# Designing an antibody Fv against a DUF2922 protein

Our target is a DUF2922 domain-containing protein from Jeotgalicoccus: MEEKLVMVFITNQEKRYTLTINNPKEGLTAAEVEAEAARLIAENVLRPSQGIPVSLYSAKIVNTSTEVLK

Our starting binder has a heavy chain (HC) and a light chain (LC), each numbered sequentially: VH: EVQLVESGGGVVQPGRSLRLSCAASGFTFSDHFMHWVRQAPGKGPEWVAVIYTDPTTTHSADSVKGRFTISRDNSFNTLYLQMNSLGPEDTAVYYCARFQIFERGDDSVATFEFWGQGTLVTVSS VL: QSVLTQPPSVSGAPGQRVTISCTGSSSNIGAGSDVHWYQQLPGRAPKLLIFDNNERLSGVPDRFSGSKSGTSASLAITGLQTEDEAYYYCQSYDKSLNTFVFGGGTKVTVL

Predicted complex (target, then binder):
């Protein structure tokens, strides 16, 4: 199965910015995701067109499976 | 339903301090950045400060930096502005404000949709 | 003094069209920052009218429209009505100052 970590940040312009990480660490906890988000914010290297990410708004794991029927 | 009610304005002498409050209701206060915006008589609005959902993270305009401190109490749904070393240039109506985020497919737009009624601060000798 | 420049006043008779300019710079509107418009009645807080350059907030009449080009933006009011008499402000984000910036306001007078 394919897993993605989808993190939505709020920027300094108060816009939403989505960062997707493919195949995240197995067994990832909310605390670990929050720590990773805090690290990304502190490194201050992300420059999306929406502005500088400054807060984690939400995070989720999205699982995708494909069943071949023919 | 979103309601923002400012209080604490008044007439003060130059060099004095004043603390403004903003009571918030109709939304989950702790989930939102909160702003102060002021408007001097006959002039356009001027952004003053923002506090993030993490209450230790704030930013303020250069014109007030070092003199004004924005803070929040998420337990009482209240936003504050501590104003020190007030001068005549600080005379204005002070608004508590909150953004609305408008979703646009993969993109978003955000701006000041919610404003309180304002509280007047007059710095006068 | 305001980062965004607006004419101090415009006027029109009922039923006419008026336009309000909002002139910015390469660090705000010219950098692609969105423009929003507010209406302010005397003694009241600003009220969001147009967001994202040209999107009307729900309940705003079709006679209000916005546009953006280059470093400037414009608000147009067609079919001017007496209740449109108010102050109008543009607002954007300045990427050099890292701050939200407003125009000085335009008084619309209905003759």
């Amino acid at each position: 199965m394919e897993e993605k970590l989808v993190m939505v940040f709020i920027t300094n312009q108060e816009k939403r910015y989505t960062l997707t990480i493919n195949n995240p660490k197995e067994g990832l906890t909310a605390a670990e995701v929050e720590a990773e988000a805090a690290r990304l914010i502190a490194e201050n290297v992300l420059r999306p067109s929406q502005g500088i990410p400054v807060s984690l708004y939400s995070a989720k794991i999205v699982n995708t499976s494909t069943e071949v029927l023919k | 339903e979103v309601q923002l009610v400012e209080s604490g304005g008044g007439v003060v002498q130059p060099g004095r301090s004043l603390r403004l409050s903003c009571a918030a209701s109709g939304f989950t206060f702790s989930d939102h950045f909160m702003h102060w915006v002021r408007q001097a008589p006959g002039k356009g609005p001027e952004w003053v400060a923002v506090i993030y959902t993490d209450p230790t993270t704030t930013h303020s305009a250069d014109s007030v930096k070092g003199r004004f401190t924005i803070s929040r109490d998420n337990s009482f749904n209240t936003l504050y502005l501590q104003m020190n070393s007030l001068g005549p240039e600080d005379t204005a109506v002070y608004y508590c404000a909150r953004f609305q985020i408008f979703e646009r497919g993969d993109d978003s737009v955000a701006t000041f949709e919610f404003w309180g009624q304002g509280t007047l601060v007059t710095v006068s000798s | 003094q305001s980062v965004l420049t607006q004419p101090p006043s415009v006027s029109g008779a009922p039923g006419q069209r008026v336009t309000i300019s909002c002139t910015g710079s390469s660090s705000n509107i010219g950098a692609g920052s969105d423009v929003h418009w507010y209406q302010q009645l005397p003694g009241r807080a600003p009220k969001l009218l147009i967001f994202d350059n040209n999107e009307r907030l729900s309940g705003v009449p079709d006679r209000f429209s916005g546009s953006k080009s280059g470093t400037s933006a414009s608000l147009a009011i067609t079919g001017l009505q007496t209740e449109d008499e108010a102050y109008y402000y543009c607002q954007s984000y300045d990427k050099s100052l890292n701050t939200f910036v407003f125009g000085g306001g335009t008084k619309v007078t209905v003759l």

Every structure and binding outcome we discuss is predicted by computation rather than measured.

## The CDR3 loops and target residues Asn12 to Arg16

We begin with tyrosine in place of HC Asp107, methionine in place of HC Ala110 and lysine in place of LC Tyr93. The aspartate grazes target Gln50, the alanine rests against target Glu14, and the original tyrosine hydrogen-bonds to target Asn12 while leaning on Gln13.

Together, these swaps in the binding region are predicted to strongly disfavor binding. No reliable pose emerges, so we cannot assign blame, and the starting design remains our baseline.

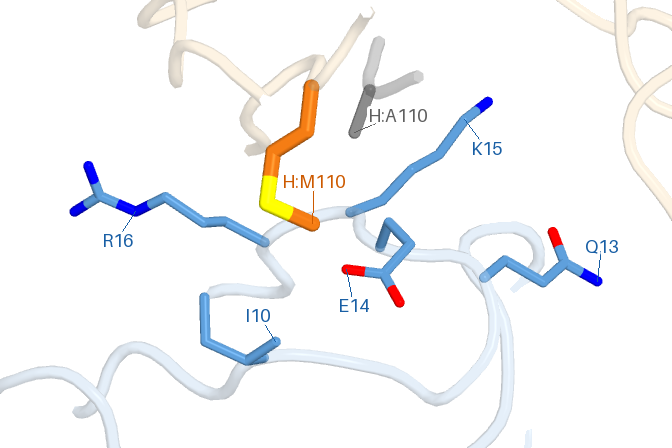
Methionine in place of HC Ala110 near target Gln13, Glu14 and Lys15, with the old side chain gray, the new one orange and the target's residues blue. The close-ups each come from a single predicted structure, whose polar contacts are dashed; the text counts only contacts that most of the models share.

The next candidate has histidine in place of both HC Glu103, which lies against target Arg16 in a salt bridge, and LC Tyr93, the partner of target Asn12 and Gln13.

Binding is expected to fall far below the baseline. The pose is again uncertain. A mostly neutral histidine would probably forfeit the salt bridge, though either swap could be responsible.

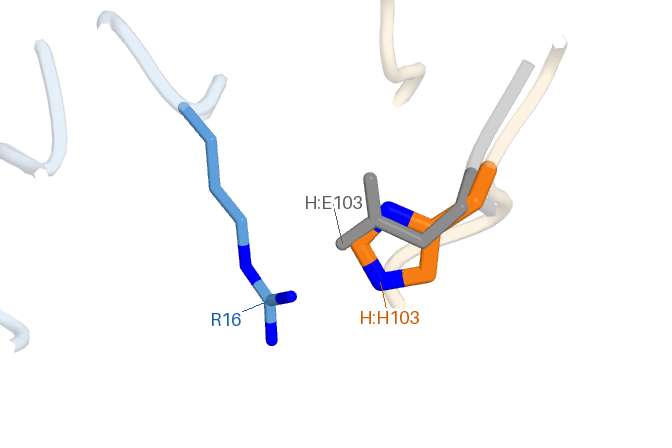
Histidine in place of HC Glu103 beside target Arg16, with the variant laid onto the earlier design's pose.

Now consider arginine in place of HC Thr57, which has no lasting target contact, and methionine in place of HC Ile101, which sits against target Arg16.

This pair appears to favor predicted binding and becomes the baseline. The arginine brushes target Ile41 and Val54, while the methionine stays on Arg16. HC Thr53 loses its hydrogen bond to target Ser55, and HC Glu103 keeps only its salt bridge to target Arg16. Flexible methionine may fit better along that long side chain, but the contacts offer no clear explanation.

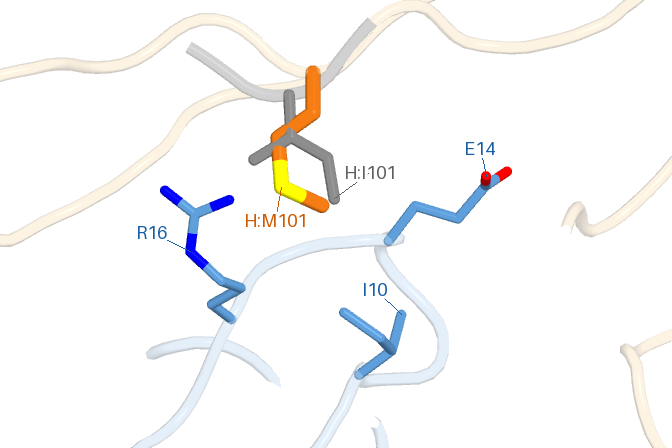
Methionine in place of HC Ile101, with target Ile10, Glu14 and Arg16.

From there we try isoleucine in place of HC Phe99, which presses on target Glu14, and arginine in place of HC Ser108, which hydrogen-bonds to the backbone of target Arg16.

Built into the baseline, these swaps greatly loosen modelled binding. Isoleucine still reaches Glu14, but the new arginine puts its positive charge against Arg16. That target residue loses HC Glu103 and HC Met101 as partners, and HC His35 loses its hydrogen bond to target Glu14. Fresh contacts with target Asn12, Glu14 and Val54 do not compensate. Charge repulsion is a plausible contributor.

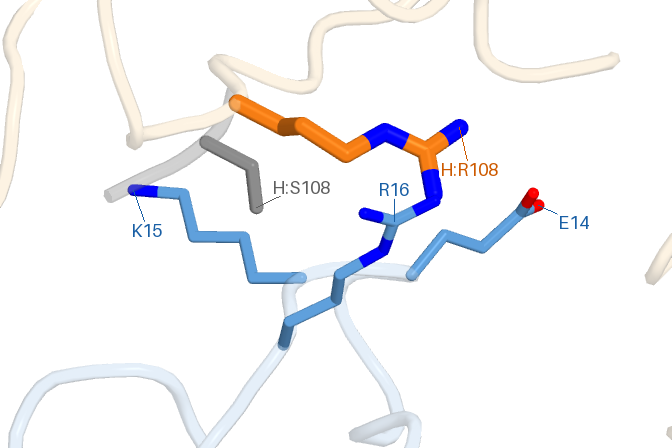
Arginine in place of HC Ser108, with target Glu14, Lys15 and Arg16.

## Aromatic rings around target Gln13 and Glu14

What about phenylalanine in place of LC Tyr93? The tyrosine lays its ring on target Gln13 and hydrogen-bonds to Asn12.

The quick answer is that it seems to help predicted binding, so we carry it forward. The ring stays on Gln13, and the hydrogen bond goes. Perhaps that bond never repays the cost of stripping water from the hydroxyl.

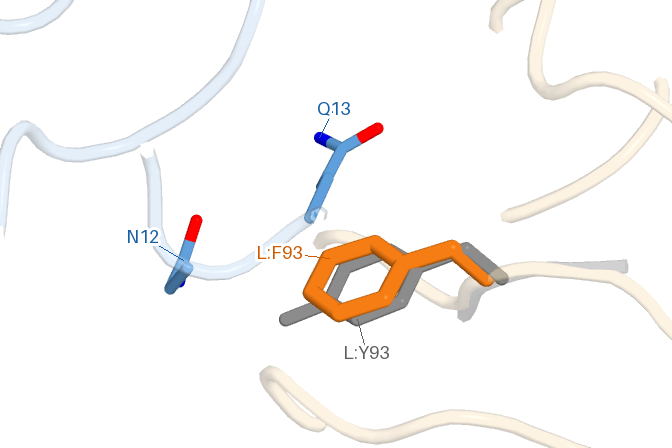
Phenylalanine in place of LC Tyr93, beside target Asn12 and Gln13.

Next comes histidine in place of HC Phe99, the ring against target Glu14.

This lone swap at the interface strongly disfavors computed binding, leaving no trustworthy pose. We might expect a polar ring to suit a glutamate, but the position seems to prefer a nonpolar side chain, possibly to cover the glutamate's carbon stem.

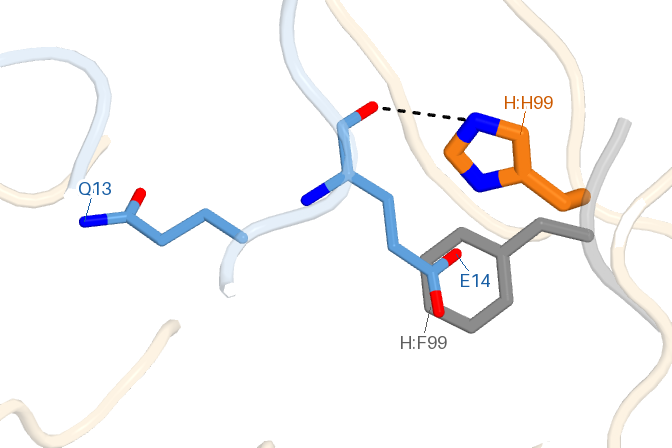
Histidine in place of HC Phe99, near target Gln13 and Glu14.

Another candidate combines alanine in place of HC Phe33, tyrosine in place of HC Phe99 and asparagine in place of LC Lys95. HC Phe33 spans target Ile10, Glu14, Val54 and Ser55. HC Phe99 meets target Glu14, and the lysine skims target Gln13 and Ser49.

We expect binding to drop steeply from the baseline. The complex cannot be placed with confidence. Removing the broadly connected ring at HC 33 probably leaves a gap, although its effect is not isolated.

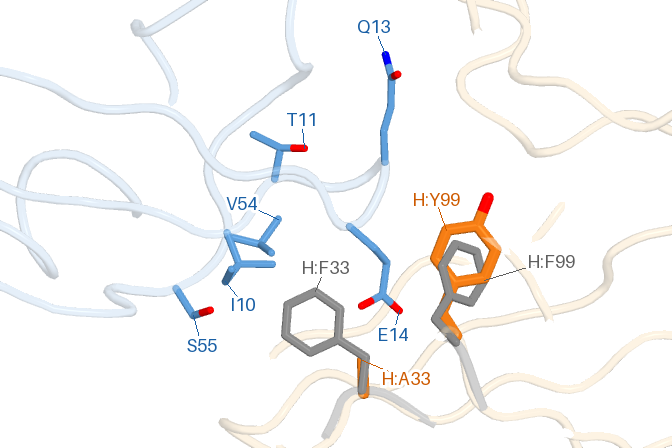
Alanine in place of HC Phe33 and tyrosine in place of HC Phe99, with target Ile10, Glu14, Val54 and Ser55.

Suppose we simply put tyrosine in place of HC Phe33, amid target Ile10, Glu14, Val54 and Ser55.

Taken on its own, this appears to disfavor predicted binding. The tyrosine keeps most of the packing and hydrogen-bonds to Ser55 and the Ile10 backbone. Elsewhere, HC Tyr52 meets target Asn12, and HC Arg104 approaches the similarly charged target Lys15. Burying the hydroxyl may cost more than its bonds return, but the contacts do not settle it.

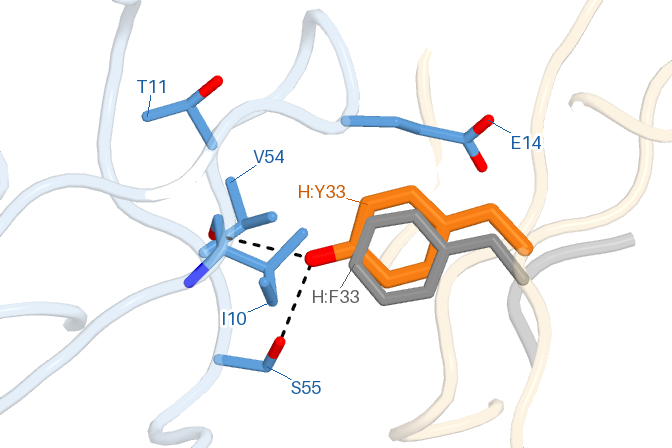
Tyrosine in place of HC Phe33, among target Ile10, Glu14, Val54 and Ser55.

Now take tyrosine in place of HC His32, serine in place of HC Thr53 and tyrosine in place of LC Phe93. The histidine has no regular target partner, the threonine just reaches target Ser55, and the phenylalanine covers target Gln13.

Introduced into the baseline, this set loosens modelled binding considerably. Neither new HC residue holds on to the target, LC Tyr93 regains its bond to target Asn12, and HC Arg104 again nears target Lys15. Undoing our earlier gain at LC 93 probably contributes, but the size of the loss is unexplained.

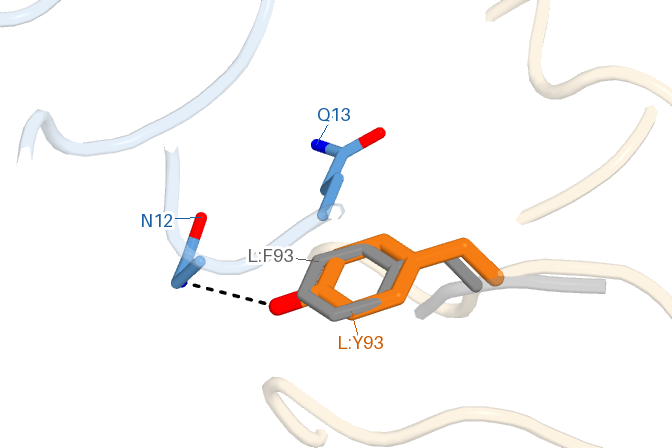
Tyrosine in place of LC Phe93, beside target Asn12 and Gln13.

Staying at that position, we put glutamate in place of LC Phe93, the ring over target Gln13.

In brief, it seems to hurt computed binding. Glutamate still touches Gln13, but HC Phe33 slips off target Ser55, and HC Arg104 sits near target Lys15. A charged group is presumably harder to shield from water here than a plain ring.

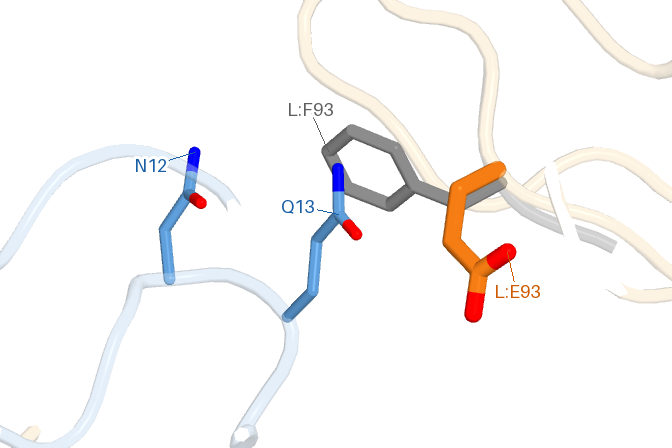
Glutamate in place of LC Phe93, beside target Asn12 and Gln13.

## The target's Asn12 loop and adjoining strand

Our next candidate has methionine in place of HC Phe99, against target Glu14, and glutamine in place of LC Asn98, which hydrogen-bonds to target Asn12.

These interface swaps are predicted to favor binding, and both join the baseline. Methionine keeps the Glu14 contact, while the longer glutamine holds Asn12 and also reaches target Ile52. HC Thr53 recovers its bond to target Ser55. Extra reach and a more adaptable nonpolar side chain may each help, but we cannot separate them.

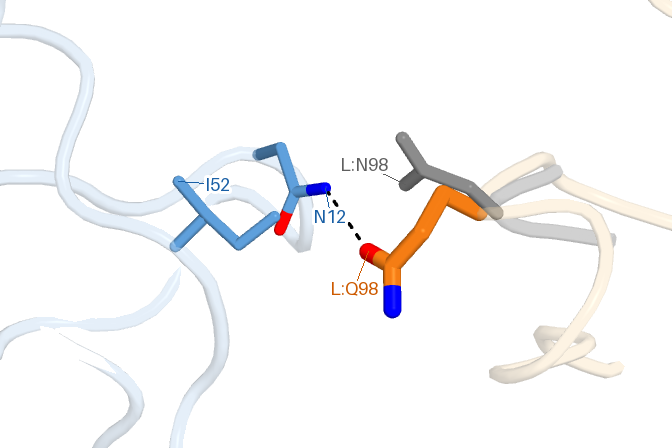
Glutamine in place of LC Asn98, with target Asn12 and Ile52.

Then we try arginine in place of HC Ala110, whose small side chain nestles against target Glu14.

With this variant, binding is expected to decrease sharply from the baseline. Yet the arginine lies along target Gln13, Glu14 and Lys15 and hydrogen-bonds to the Gln13 backbone. Its bulk, or its charge near Lys15, probably outweighs those added contacts.

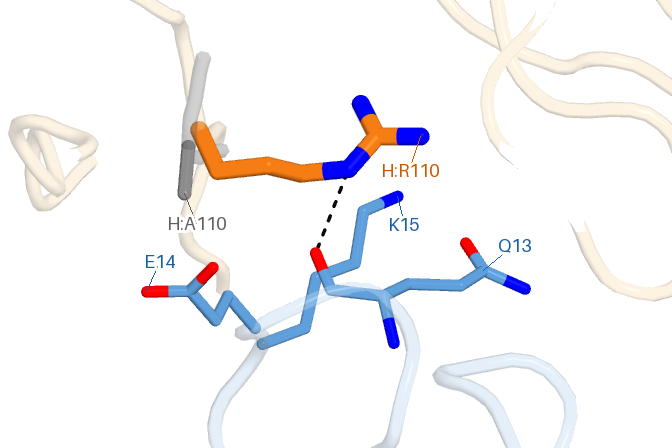
Arginine in place of HC Ala110, with target Gln13, Glu14 and Lys15.

## Target Lys15 and the patch around Ile10 and Val54

Here we have tryptophan in place of HC Phe33, on target Ile10, Glu14, Val54 and Ser55, and glutamine in place of LC Asp34, which forms a salt bridge with target Lys15.

Taken together, they appear to heavily disfavor modelled binding. Tryptophan misses Ser55, HC Thr53 loses its bond to that same target residue, and the salt bridge becomes an ordinary hydrogen bond. An oversized ring and a lost charge pair are both reasonable suspects.

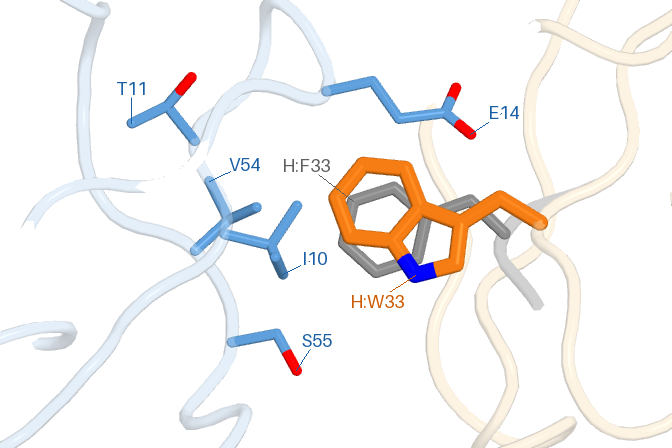
Tryptophan in place of HC Phe33, among target Ile10, Glu14, Val54 and Ser55.

Consider next threonine in place of HC Ser108, serine in place of HC Ala110 and glutamate in place of LC Asp34. On the target, the old residues respectively hydrogen-bond to the Arg16 backbone, touch Glu14 and pair with Lys15.

Engineered into the baseline, these swaps tighten predicted binding, and we keep them. Threonine retains the backbone bond and adds packing against Arg16. Serine stays on Glu14 and bonds to its backbone. Glutamate preserves the salt bridge, and HC Met101 now contacts target Lys15 too. Small additions seem to refine the fit along this strand, whose backbone offers hydrogen-bond partners, though no single swap can take the credit.

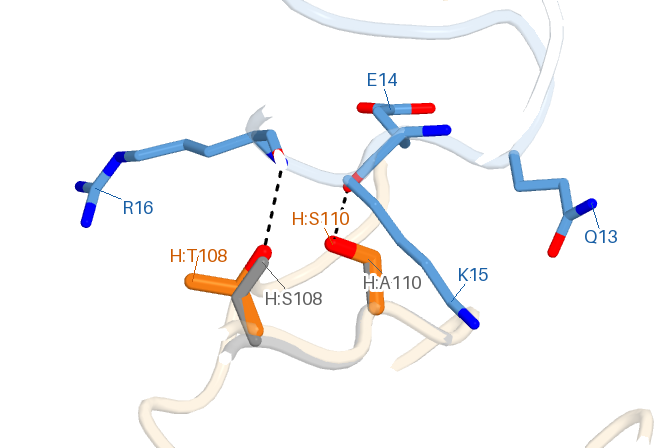
Threonine in place of HC Ser108 and serine in place of HC Ala110, along target Gln13 to Arg16.

Now we put glutamate in place of HC Phe33, on target Ile10, Glu14, Val54 and Ser55, and tyrosine in place of LC Lys95, in glancing contact with target Gln13 and Ser49.

The short verdict is that this seems to hurt computed binding badly. We have no dependable pose to inspect, but a negative charge would likely sit poorly between hydrophobic residues and target Glu14.

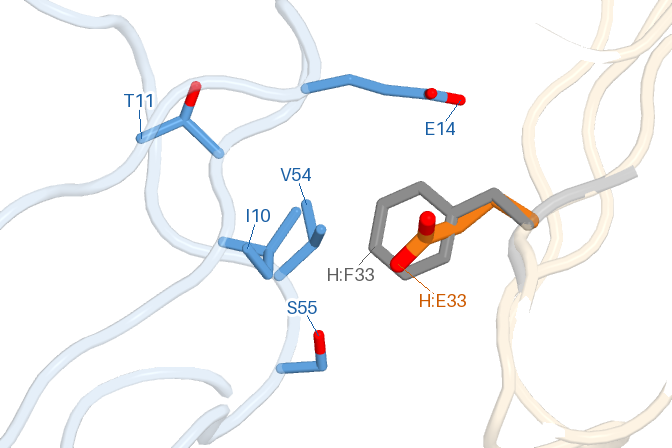
Glutamate in place of HC Phe33, among target Ile10, Glu14, Val54 and Ser55.

## The interface as a whole

Our best design carries HC Arg57, Met99, Met101, Thr108 and Ser110, with LC Glu34, Phe93 and Gln98. Its interface is confidently modelled, and it is predicted to bind far better than the start.

Here is its sequence: VH: EVQLVESGGGVVQPGRSLRLSCAASGFTFSDHFMHWVRQAPGKGPEWVAVIYTDPTRTHSADSVKGRFTISRDNSFNTLYLQMNSLGPEDTAVYYCARMQMFERGDDTVSTFEFWGQGTLVTVSS VL: QSVLTQPPSVSGAPGQRVTISCTGSSSNIGAGSEVHWYQQLPGRAPKLLIFDNNERLSGVPDRFSGSKSGTSASLAITGLQTEDEAYYYCQSFDKSLQTFVFGGGTKVTVL

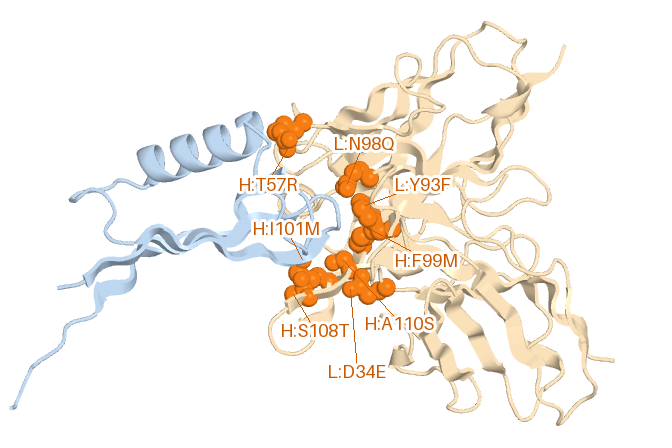
The whole final complex, with the target pale blue, the binder pale orange and side chains that differ from the start as orange spheres.

So what does this target want? Along its strand from Glu14 to Arg16, the predictions favor acidic partners, LC Glu34 for target Lys15 and HC Glu103 for target Arg16. They favor small hydroxyl-bearing residues at HC 108 and 110 against the backbone, and flexible nonpolar ones at HC 99 and 101, with HC His35 hydrogen-bonding to target Glu14.

Around that strand, they favor plain phenylalanine at HC 33, over target Ile10 and Val54, and at LC 93, which joins LC Phe100 on target Gln13. LC Gln98 links target Asn12 and Ile52, while HC Tyr52, Thr53 and Arg57 hold target Val54 and Ser55.

The predictions argue against hydroxyls or acids at HC 33 and LC 93, a polar ring at HC 99, and arginine at HC 110 or probably 108, although HC Arg104 is tolerated near target Lys15. Above all, they favor keeping the charge pairs and a snug nonpolar fit over collecting extra hydrogen bonds.